The target is the thiol-disulfide isomerase from Candidatus Kinetoplastibacterium, possibly just one domain of it, and the binder is an antibody Fv.

Target sequence: MILTPDKKIELLKNNDNSFLIACLCAEWCGICREYKSKFHELSEKMTEHYFYWIDVEENIDLINDEDITDFPTILIQNRRKIFFLGPVNTNINRLIKIIGNINLNDQNISTNIPNIWEKLEKN

Starting heavy and light chains: VH: EVQLVESGGGLMRPGGSLKLSCAASGFTFSKSMMSWVRQTPEKRLEWVAYIFGYSGNSYYADTEKGRFTISRDNAKNTLYLQLSSLKIEDTAMYYCVRTLLKPGLREYWGQGTSVTVSS VL: DIKMTQSPSSMYASLGERVTFTCKASQDVGLLVSWFQQRPGKSPKTLIYRASRLADGVPSRFSGSGSGQDYSLTISSLEYEDMGVYFCLQIGDDPQTFGGGTKLELK

Predicted structure:
């Protein structure tokens, strides 16, 4: 579920088909608390991907009215580019479809959100 | 300037239904979390529900669970609250409230619309 | 649900007096507390957000403080237009919950 050792980060570097899947939420948000368990369960089924839960109150530099206006908000990337950034409904099947439709040749999504991959590498 | 104008209140009997509206202007409605808050005749403030702009994800207070539905129409810049199975304790002034996720930004309150439920 | 206990429930004070309202949360709310003023016949108006930050257009005689479970709102020198009811609100954990309010009346 949560990225912990540098080994998981290194695996992402070596496999373009393994994604970092981040959920941006807040602990005060009841919708987020309900979604967190679904997000965790999905991470146990999709072990080829790295799921990361981000509390925006603990990462205040990620808050921006332009980029994060709803919870939950999903960010999907590999080392090279961002494939998805946006709010989702709480049906986990929506996230499953988004992940399944990623094309490695799609254009990078431009955003003001700091690169989460780079944050994790600096640990 | 931010403006929030509620409408649709009135006098109802127990068991009735009513749909409240809130017309919004002066901000990007689709990016804002919107809420309903009510004030009882005893002047207590009670949070009712909120709804996010794009996702439509919503959250309700436990006491209103199953009887009220919050919704929005971003094309019309309008927030709604459908009240069903009304009870006498639902008598209140209902306020439309804008809330932003970014720290340092503030709630904006409308003028309210009155709902009275009596036999 | 987090319970917000607001004290006192009502008070009388004279013009120019320093007035302090208190609000206690049943658990830590992480500074996510707002204070509202409701003048007679009007809708609530935000005074303070995030425990201590003054909302735009609010006179500097208003201030907020606190942390954890204990929060306060202070009027440094009471003015005539300050009559009304003052509410705290926590947004540190859904559902959002208000204090019961403190009614301020001039002597």

Every structure and every outcome below is computed by a model, and none has been checked by experiment. Residues are numbered sequentially along each chain.

Trial 1 makes the heavy-chain mutation F52L. Phe52 sits in CDR-H2 and packs against target Cys29, Ile31, Asp70 and Phe71. The mutant ranks worse, so the starting design stays the current lead. Leu52 still reaches Ile31, Asp70 and Phe71 but loses Cys29, and heavy Lys31 lets go of target Thr69. Leucine is greasy but smaller than phenylalanine and has no aromatic ring, so it probably fills this spot less well.

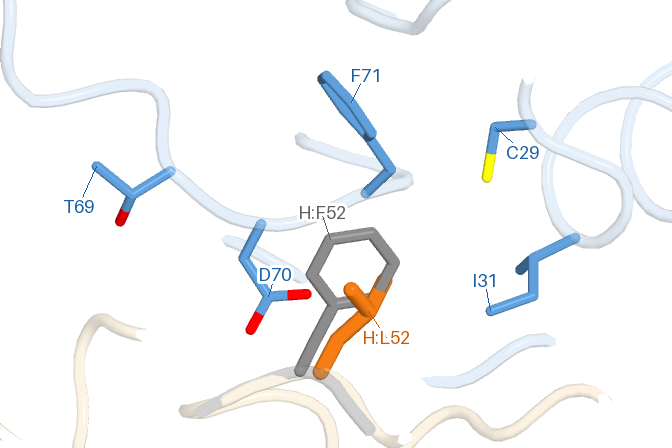
Heavy F52L near target Cys29, Ile31, Thr69, Asp70 and Phe71, with the old side chain in gray, the new one in orange and the target's residues in blue. Here and below, any dashes link polar atoms that lie close in one sampled model; the text follows the consensus of the predictions, so the two can differ.

Trial 2 turns to another CDR-H2 position with heavy N57Y. Asn57 packs on target Ile31, and its side chain hydrogen-bonds to the backbone of Phe71 and Val88. The mutation is predicted to make binding far weaker, and the lead is unchanged. Tyr57 keeps the contact with Ile31 but neither hydrogen bond, while heavy Tyr50 and Phe52 both lose their packing on Ile31. A likely reading is that the bulkier ring cannot replace asparagine's compact polar group.

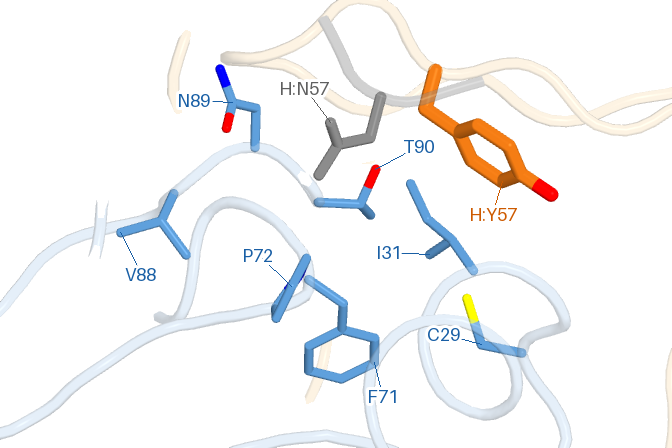
Heavy N57Y beside target Ile31, Phe71, Val88 and neighboring residues.

Trial 3 returns to heavy position 52, this time with F52Y. The phenylalanine being replaced is the one that touches target Cys29, Ile31, Asp70 and Phe71. The predicted effect is strongly negative, and the starting design remains in place. Tyr52 holds on to Ile31, Asp70 and Phe71 but not Cys29, and heavy Tyr54 picks up Thr69. The two side chains differ only by a hydroxyl group, which may be poorly placed among mostly nonpolar neighbors.

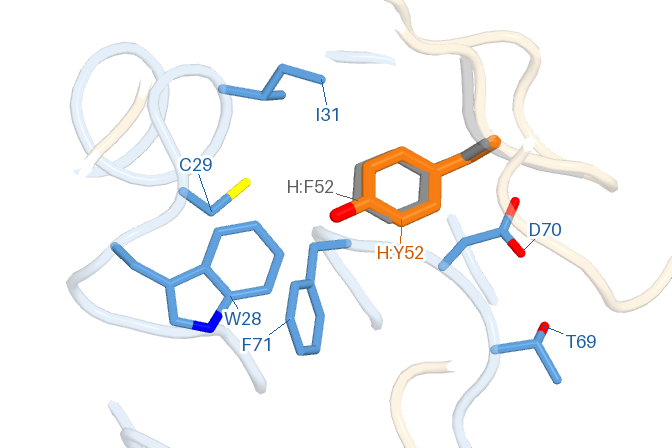
Heavy F52Y with target Cys29, Ile31, Asp70, Phe71 and nearby residues.

Trial 4 moves to the light chain with R50E. Arg50, in CDR-L2, forms a salt bridge with target Glu57. The mutant is computed to be far less favorable and is not carried forward. The model offers no reliable placement for it, so there are no new contacts to read. The charge argument is simple, though: glutamate would set a negative group near the target's own negative Glu57, where attraction would probably give way to repulsion.

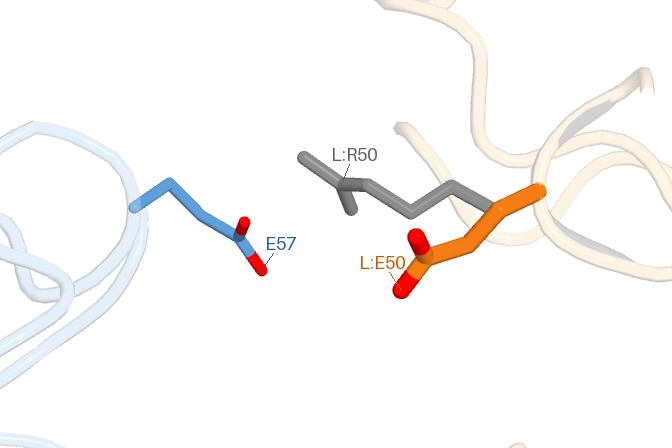
Light R50E, laid onto the earlier design's pose, with target Glu57.

Trial 5 tests heavy S55I. Ser55, in CDR-H2, hydrogen-bonds to target Asp70 through both its backbone and its side chain. This mutation is expected to hurt, and the current lead holds. Ile55 keeps the backbone hydrogen bond and gains packing on Pro87 and Val88, but it has no polar group with which to replace the serine's side-chain bond. That loss probably outweighs the added greasy contact.

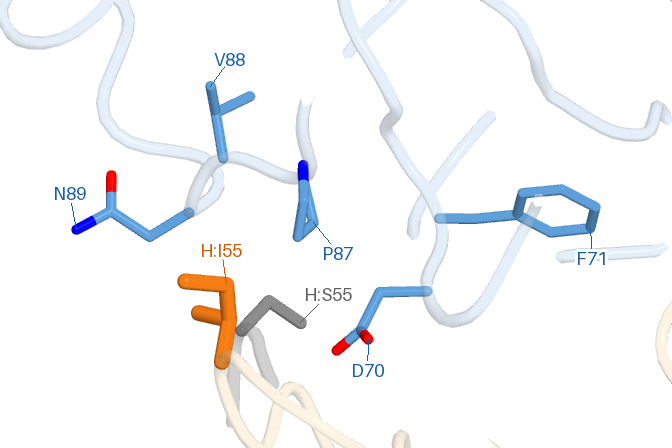
Heavy S55I near target Asp70, Phe71, Pro87, Val88 and Asn89.

Trial 6 is light D94W, in CDR-L3. Asp94 is a busy residue: it packs on target Trp28, Cys29 and Gly30, pairs backbone to backbone with Trp28, makes a backbone hydrogen bond to Arg33, and uses its side chain to hydrogen-bond to the backbone of Gly30. With tryptophan there, the design ranks far worse and is set aside. Trp94 packs on Trp28, Gly30 and Arg33, but its backbone now pairs with Glu27, and the light Asp93 salt bridge with Arg33 disappears. The large side chain seems to shift the loop out of its earlier bonding pattern.

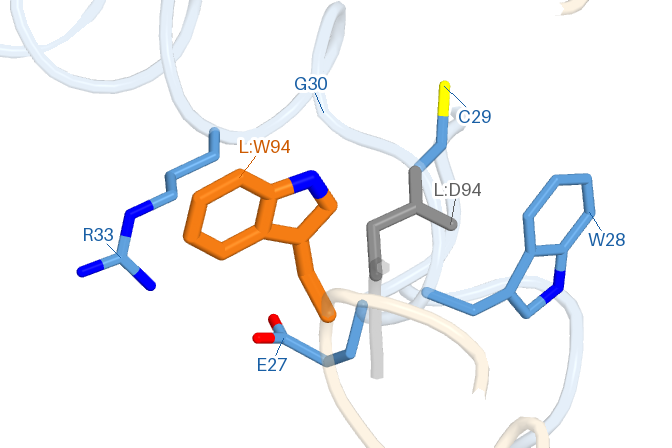
Light D94W, with the old binder laid onto the new pose, near target Glu27, Trp28, Cys29, Gly30 and Arg33.

Trial 7 is heavy G53D. Gly53 lies in CDR-H2 between residues that do much of the work, yet it only grazes target Asp70 itself. The mutation is predicted to weaken binding greatly, and the starting design is kept. No dependable pose comes out for Asp53, so the contacts cannot explain the drop. One possibility is that this tight spot tolerates glycine because it has no side chain.

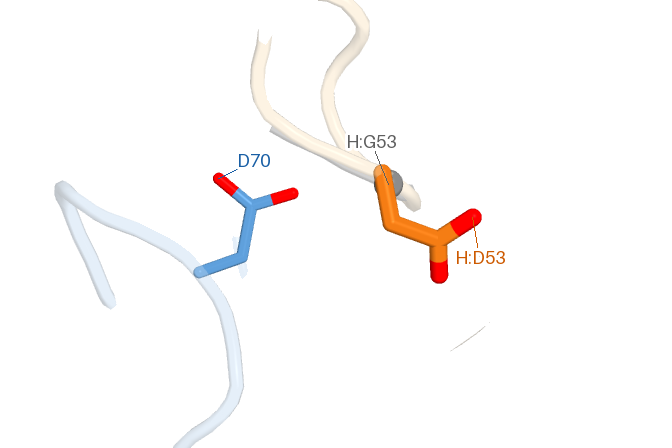
Heavy G53D with target Asp70.

Trial 8 combines two heavy-chain mutations, N57W and P103Y. Asn57 has its packing on target Ile31 and its side-chain hydrogen bonds to the backbone of Phe71 and Val88; Pro103, in CDR-H3, packs on Ile60. Together they are computed to be far less favorable, so the lead does not move. Trp57 keeps only Ile31, while Tyr103 touches both Glu57 and Ile60. The lost hydrogen bonds at position 57 are a plausible cause, but the pair cannot show how much either mutation contributes.

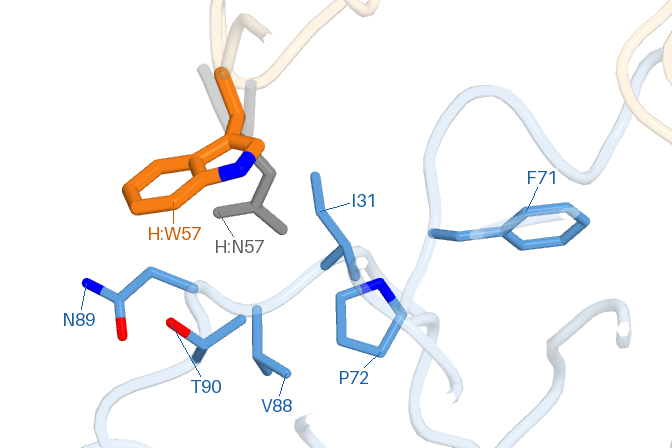
Heavy N57W near target Ile31, Phe71, Val88 and neighboring residues.

Trial 9 makes heavy K102R. Lys102 is in CDR-H3 and packs on target Asp65. The mutant is predicted to bind more tightly and becomes the current lead. Arg102 forms a salt bridge with Asp65, packs on Ile68, and hydrogen-bonds to the backbone of Ile60. Both side chains are positive, but arginine's broader charged group can make more hydrogen bonds, which may be why it suits this acidic corner.

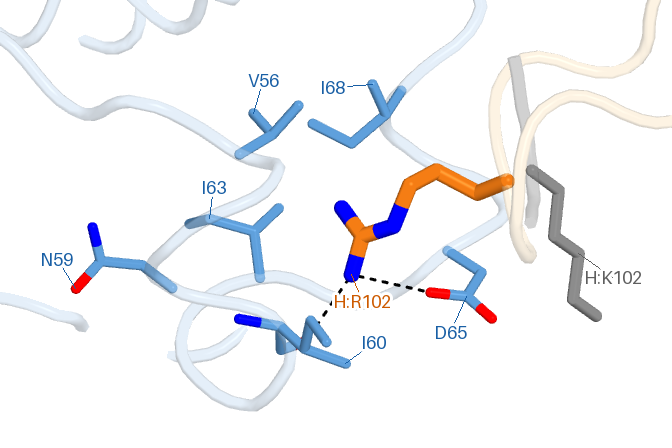
Heavy K102R near target Ile60, Asp65, Ile68 and surrounding residues.

Trial 10 starts from that new lead and changes two heavy-chain residues, Y50T and R102S. Tyr50, in CDR-H2, packs on target Trp28 and Ile31; Arg102 has the contacts with Ile60, Asp65 and Ile68 just described. The double mutant ranks far worse, and Arg102 and Tyr50 both stay. Neither new residue has a trustworthy placement. Both are much smaller than what they replace, so lost reach is a fair guess, but the blame cannot be divided between them.

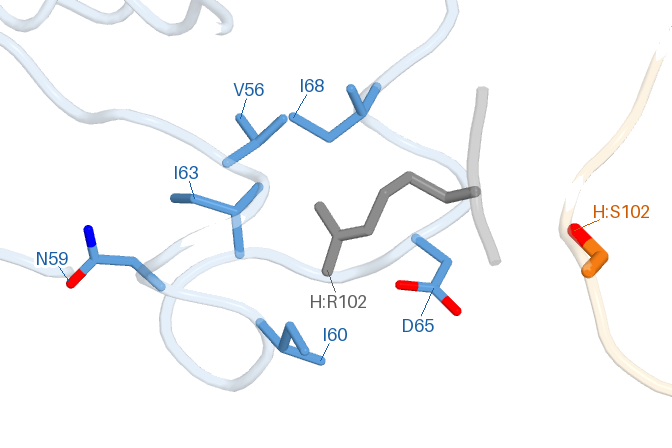
Heavy R102S, laid onto the earlier design's pose, with target Ile60, Asp65, Ile68 and surrounding residues.

Trial 11 is light D93R, in CDR-L3. Asp93 makes a salt bridge with target Arg33, so this mutation reverses the charge of an existing partner. The predicted effect is positive, and the mutant takes over as the current lead. Arg93 forms a salt bridge with Glu27 instead and packs along Arg33, despite the like charges lying close together. Heavy Arg102 loses its contacts with Ile60 and Ile68. The new bond to Glu27 probably helps, though the contacts alone do not show why the trade comes out ahead.

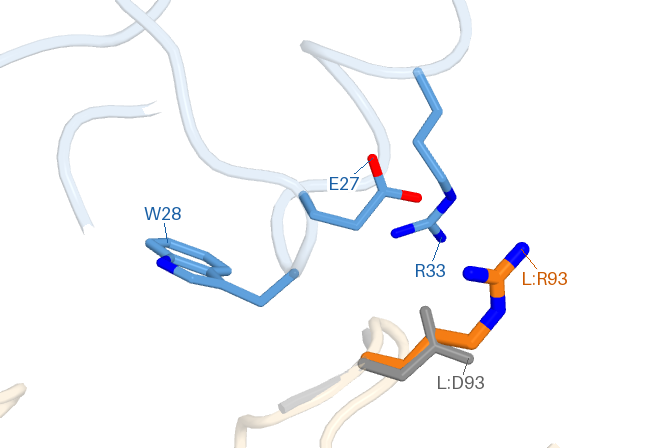
Light D93R with target Glu27, Trp28 and Arg33.

Trial 12 pairs heavy Y50L with light L32W. Tyr50 packs on target Trp28 and Ile31, and Leu32, in CDR-L1, also packs on Trp28. The combination is predicted to bind far more weakly and is dropped. Neither replacement settles into a convincing pose. Losing the tyrosine's aromatic ring beside Trp28 may matter, but with both sides of that contact altered at once, the cause stays open.

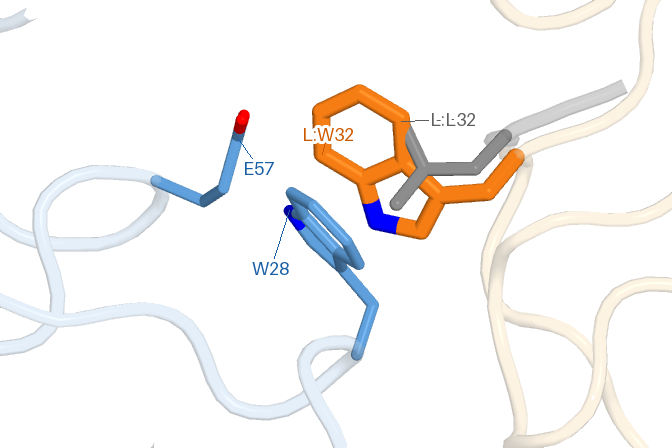
Light L32W, laid onto the earlier design's pose, with target Trp28 and Glu57.

Trial 13 revisits heavy position 53 with G53H. The glycine makes only slight contact with target Asp70. Histidine there is expected to hurt badly, and the lead stands. Again the model gives no reliable position for the new side chain. Aspartate and histidine differ in charge and shape, so the simplest shared explanation is that a side chain of either kind is unwelcome here.

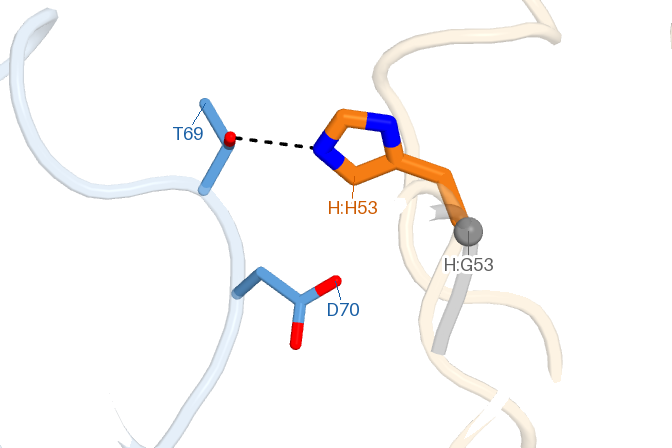
Heavy G53H with target Thr69 and Asp70.

Trial 14 changes both chains, with heavy Y54L and light L32R. Tyr54, in CDR-H2, makes a backbone hydrogen bond to target Asp70 and packs on Pro87; light Leu32 packs on Trp28. The pair ranks better and becomes the current lead. Leu54 keeps the backbone bond and packs on both Asp70 and Pro87. Arg32 still packs on Trp28 and adds a salt bridge with Glu57, while light Arg50 gives up its own. The opposite charges at Arg32 and Glu57 offer a likely reason, but the gain belongs to the pair, not to either mutation alone.

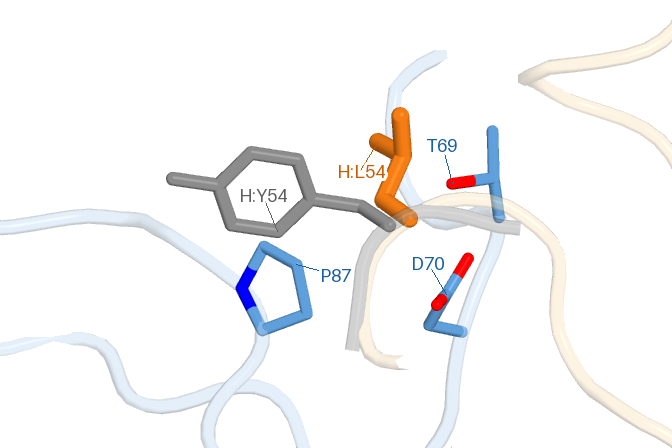
Heavy Y54L near target Thr69, Asp70 and Pro87.

Trial 15 is heavy L101P, in CDR-H3. Leu101 packs on target Trp28, Thr69 and Phe71. The predicted effect is close to neutral, so the mutation is not adopted. Pro101 keeps Trp28 and Thr69 but loses Phe71, and light Arg32 no longer packs on Trp28. Proline is also nonpolar, which may be why so little changes.

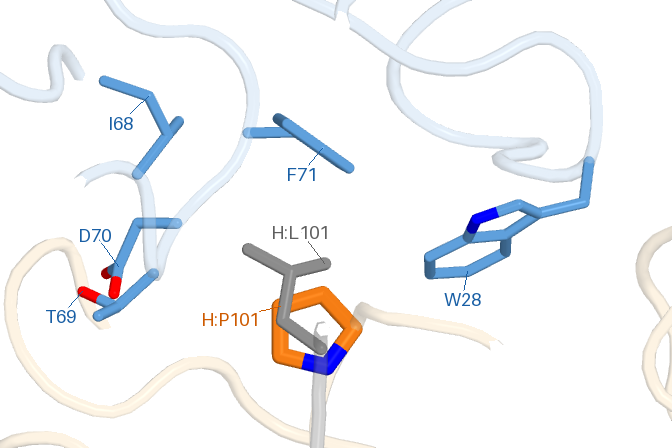
Heavy L101P near target Trp28, Ile68, Thr69, Asp70 and Phe71.

Trial 16 joins heavy F52W to light D94E. Phe52 touches target Cys29, Ile31, Asp70 and Phe71, and Asp94 has its packing and hydrogen bonds along Trp28, Cys29, Gly30 and Arg33. The double mutant is computed to be far less favorable, and the lead is retained. Trp52 shifts toward Trp28 and Thr69 and loses Cys29 and Ile31. Glu94 keeps the side-chain bond to Gly30 but not the backbone bonds to Trp28 and Arg33. Both replacements are larger than the originals, which may disturb a close fit, but their effects cannot be separated.

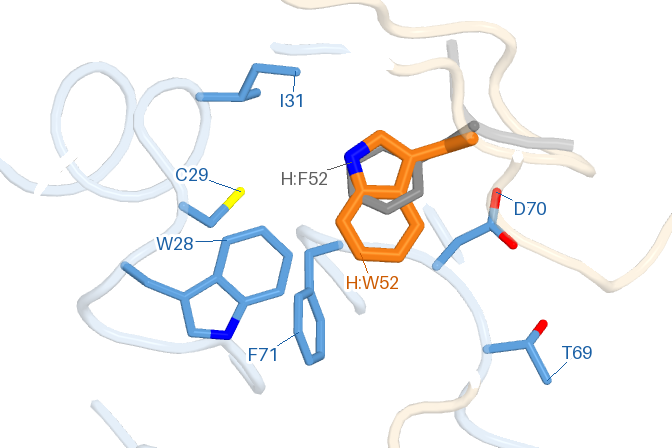
Heavy F52W with target Trp28, Cys29, Ile31, Thr69, Asp70 and Phe71.

Trial 17 isolates light position 94 with D94N. Asp94 has the same contacts as in the previous trial. The asparagine mutant is predicted to bind more weakly, so aspartate stays. Asn94 still packs on Trp28 and hydrogen-bonds to the backbone of Gly30, but the backbone bonds with Trp28 and Arg33 are gone, and light Arg93 pulls away from Arg33. Asparagine is nearly the same size but uncharged, so the loss of negative charge may be what unsettles this loop.

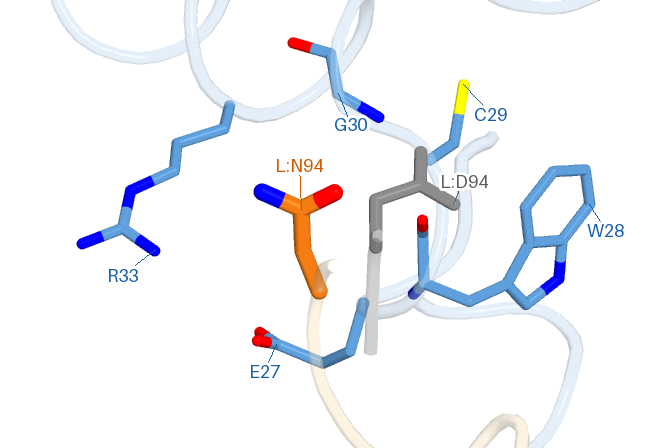
Light D94N, with the old binder laid onto the new pose, near target Glu27, Trp28, Cys29, Gly30 and Arg33.

The best design is therefore the lead from trial 14. It carries heavy K102R and Y54L and light D93R and L32R, and it ranks far better than the starting design.

Final heavy and light chains: VH: EVQLVESGGGLMRPGGSLKLSCAASGFTFSKSMMSWVRQTPEKRLEWVAYIFGLSGNSYYADTEKGRFTISRDNAKNTLYLQLSSLKIEDTAMYYCVRTLLRPGLREYWGQGTSVTVSS VL: DIKMTQSPSSMYASLGERVTFTCKASQDVGLRVSWFQQRPGKSPKTLIYRASRLADGVPSRFSGSGSGQDYSLTISSLEYEDMGVYFCLQIGRDPQTFGGGTKLELK

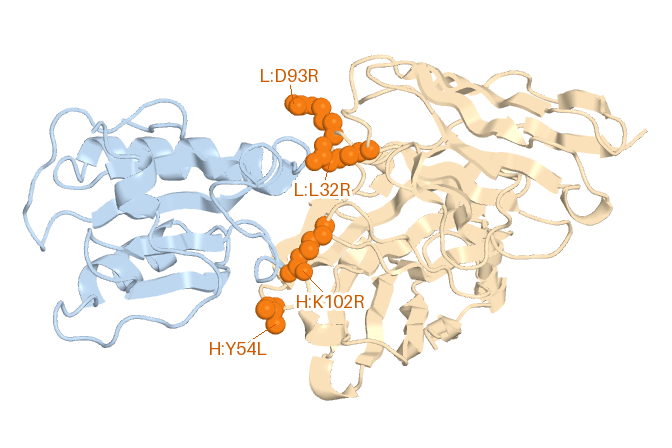
The whole final complex, with the target in pale blue, the binder in pale orange and the side chains that differ from the start as orange spheres.

The predictions favor a binder that combines a snug, partly greasy center with positive charge around it. At the center, heavy Phe52 packs against Cys29, Ile31, Asp70 and Phe71. Leucine and tyrosine both rank worse there, and tryptophan fails in a pair. Heavy Tyr50 covers Trp28 and Ile31; its replacements were tried only alongside other mutations, so its importance is likely rather than shown. Heavy Leu101 is more forgiving, since proline does about as well.

Around that center, small polar residues hold the target's backbone and Asp70. Heavy Asn57 should keep its side-chain hydrogen bonds to Phe71 and Val88, and heavy Ser55 its bond to Asp70. Light Asp94 is best left alone: every replacement tried disrupts its backbone bonds with Trp28 and Arg33, although glutamate was tested only in a pair. Heavy Gly53 should stay glycine.

The target's acidic residues call for arginine. Heavy Arg102 suits the area near Asp65, even though its salt bridge is absent from the final modelled contacts. Light Arg93 reaches Glu27, and light Arg32 pairs with Glu57 in the final design, a job that Arg50 does at the start. Leucine at heavy 54 is compatible with Asp70 and Pro87, but its separate value is unknown. What to avoid is negative charge facing Glu57, bulk at heavy 53 or 57, and greasy contact bought at the price of a hydrogen bond.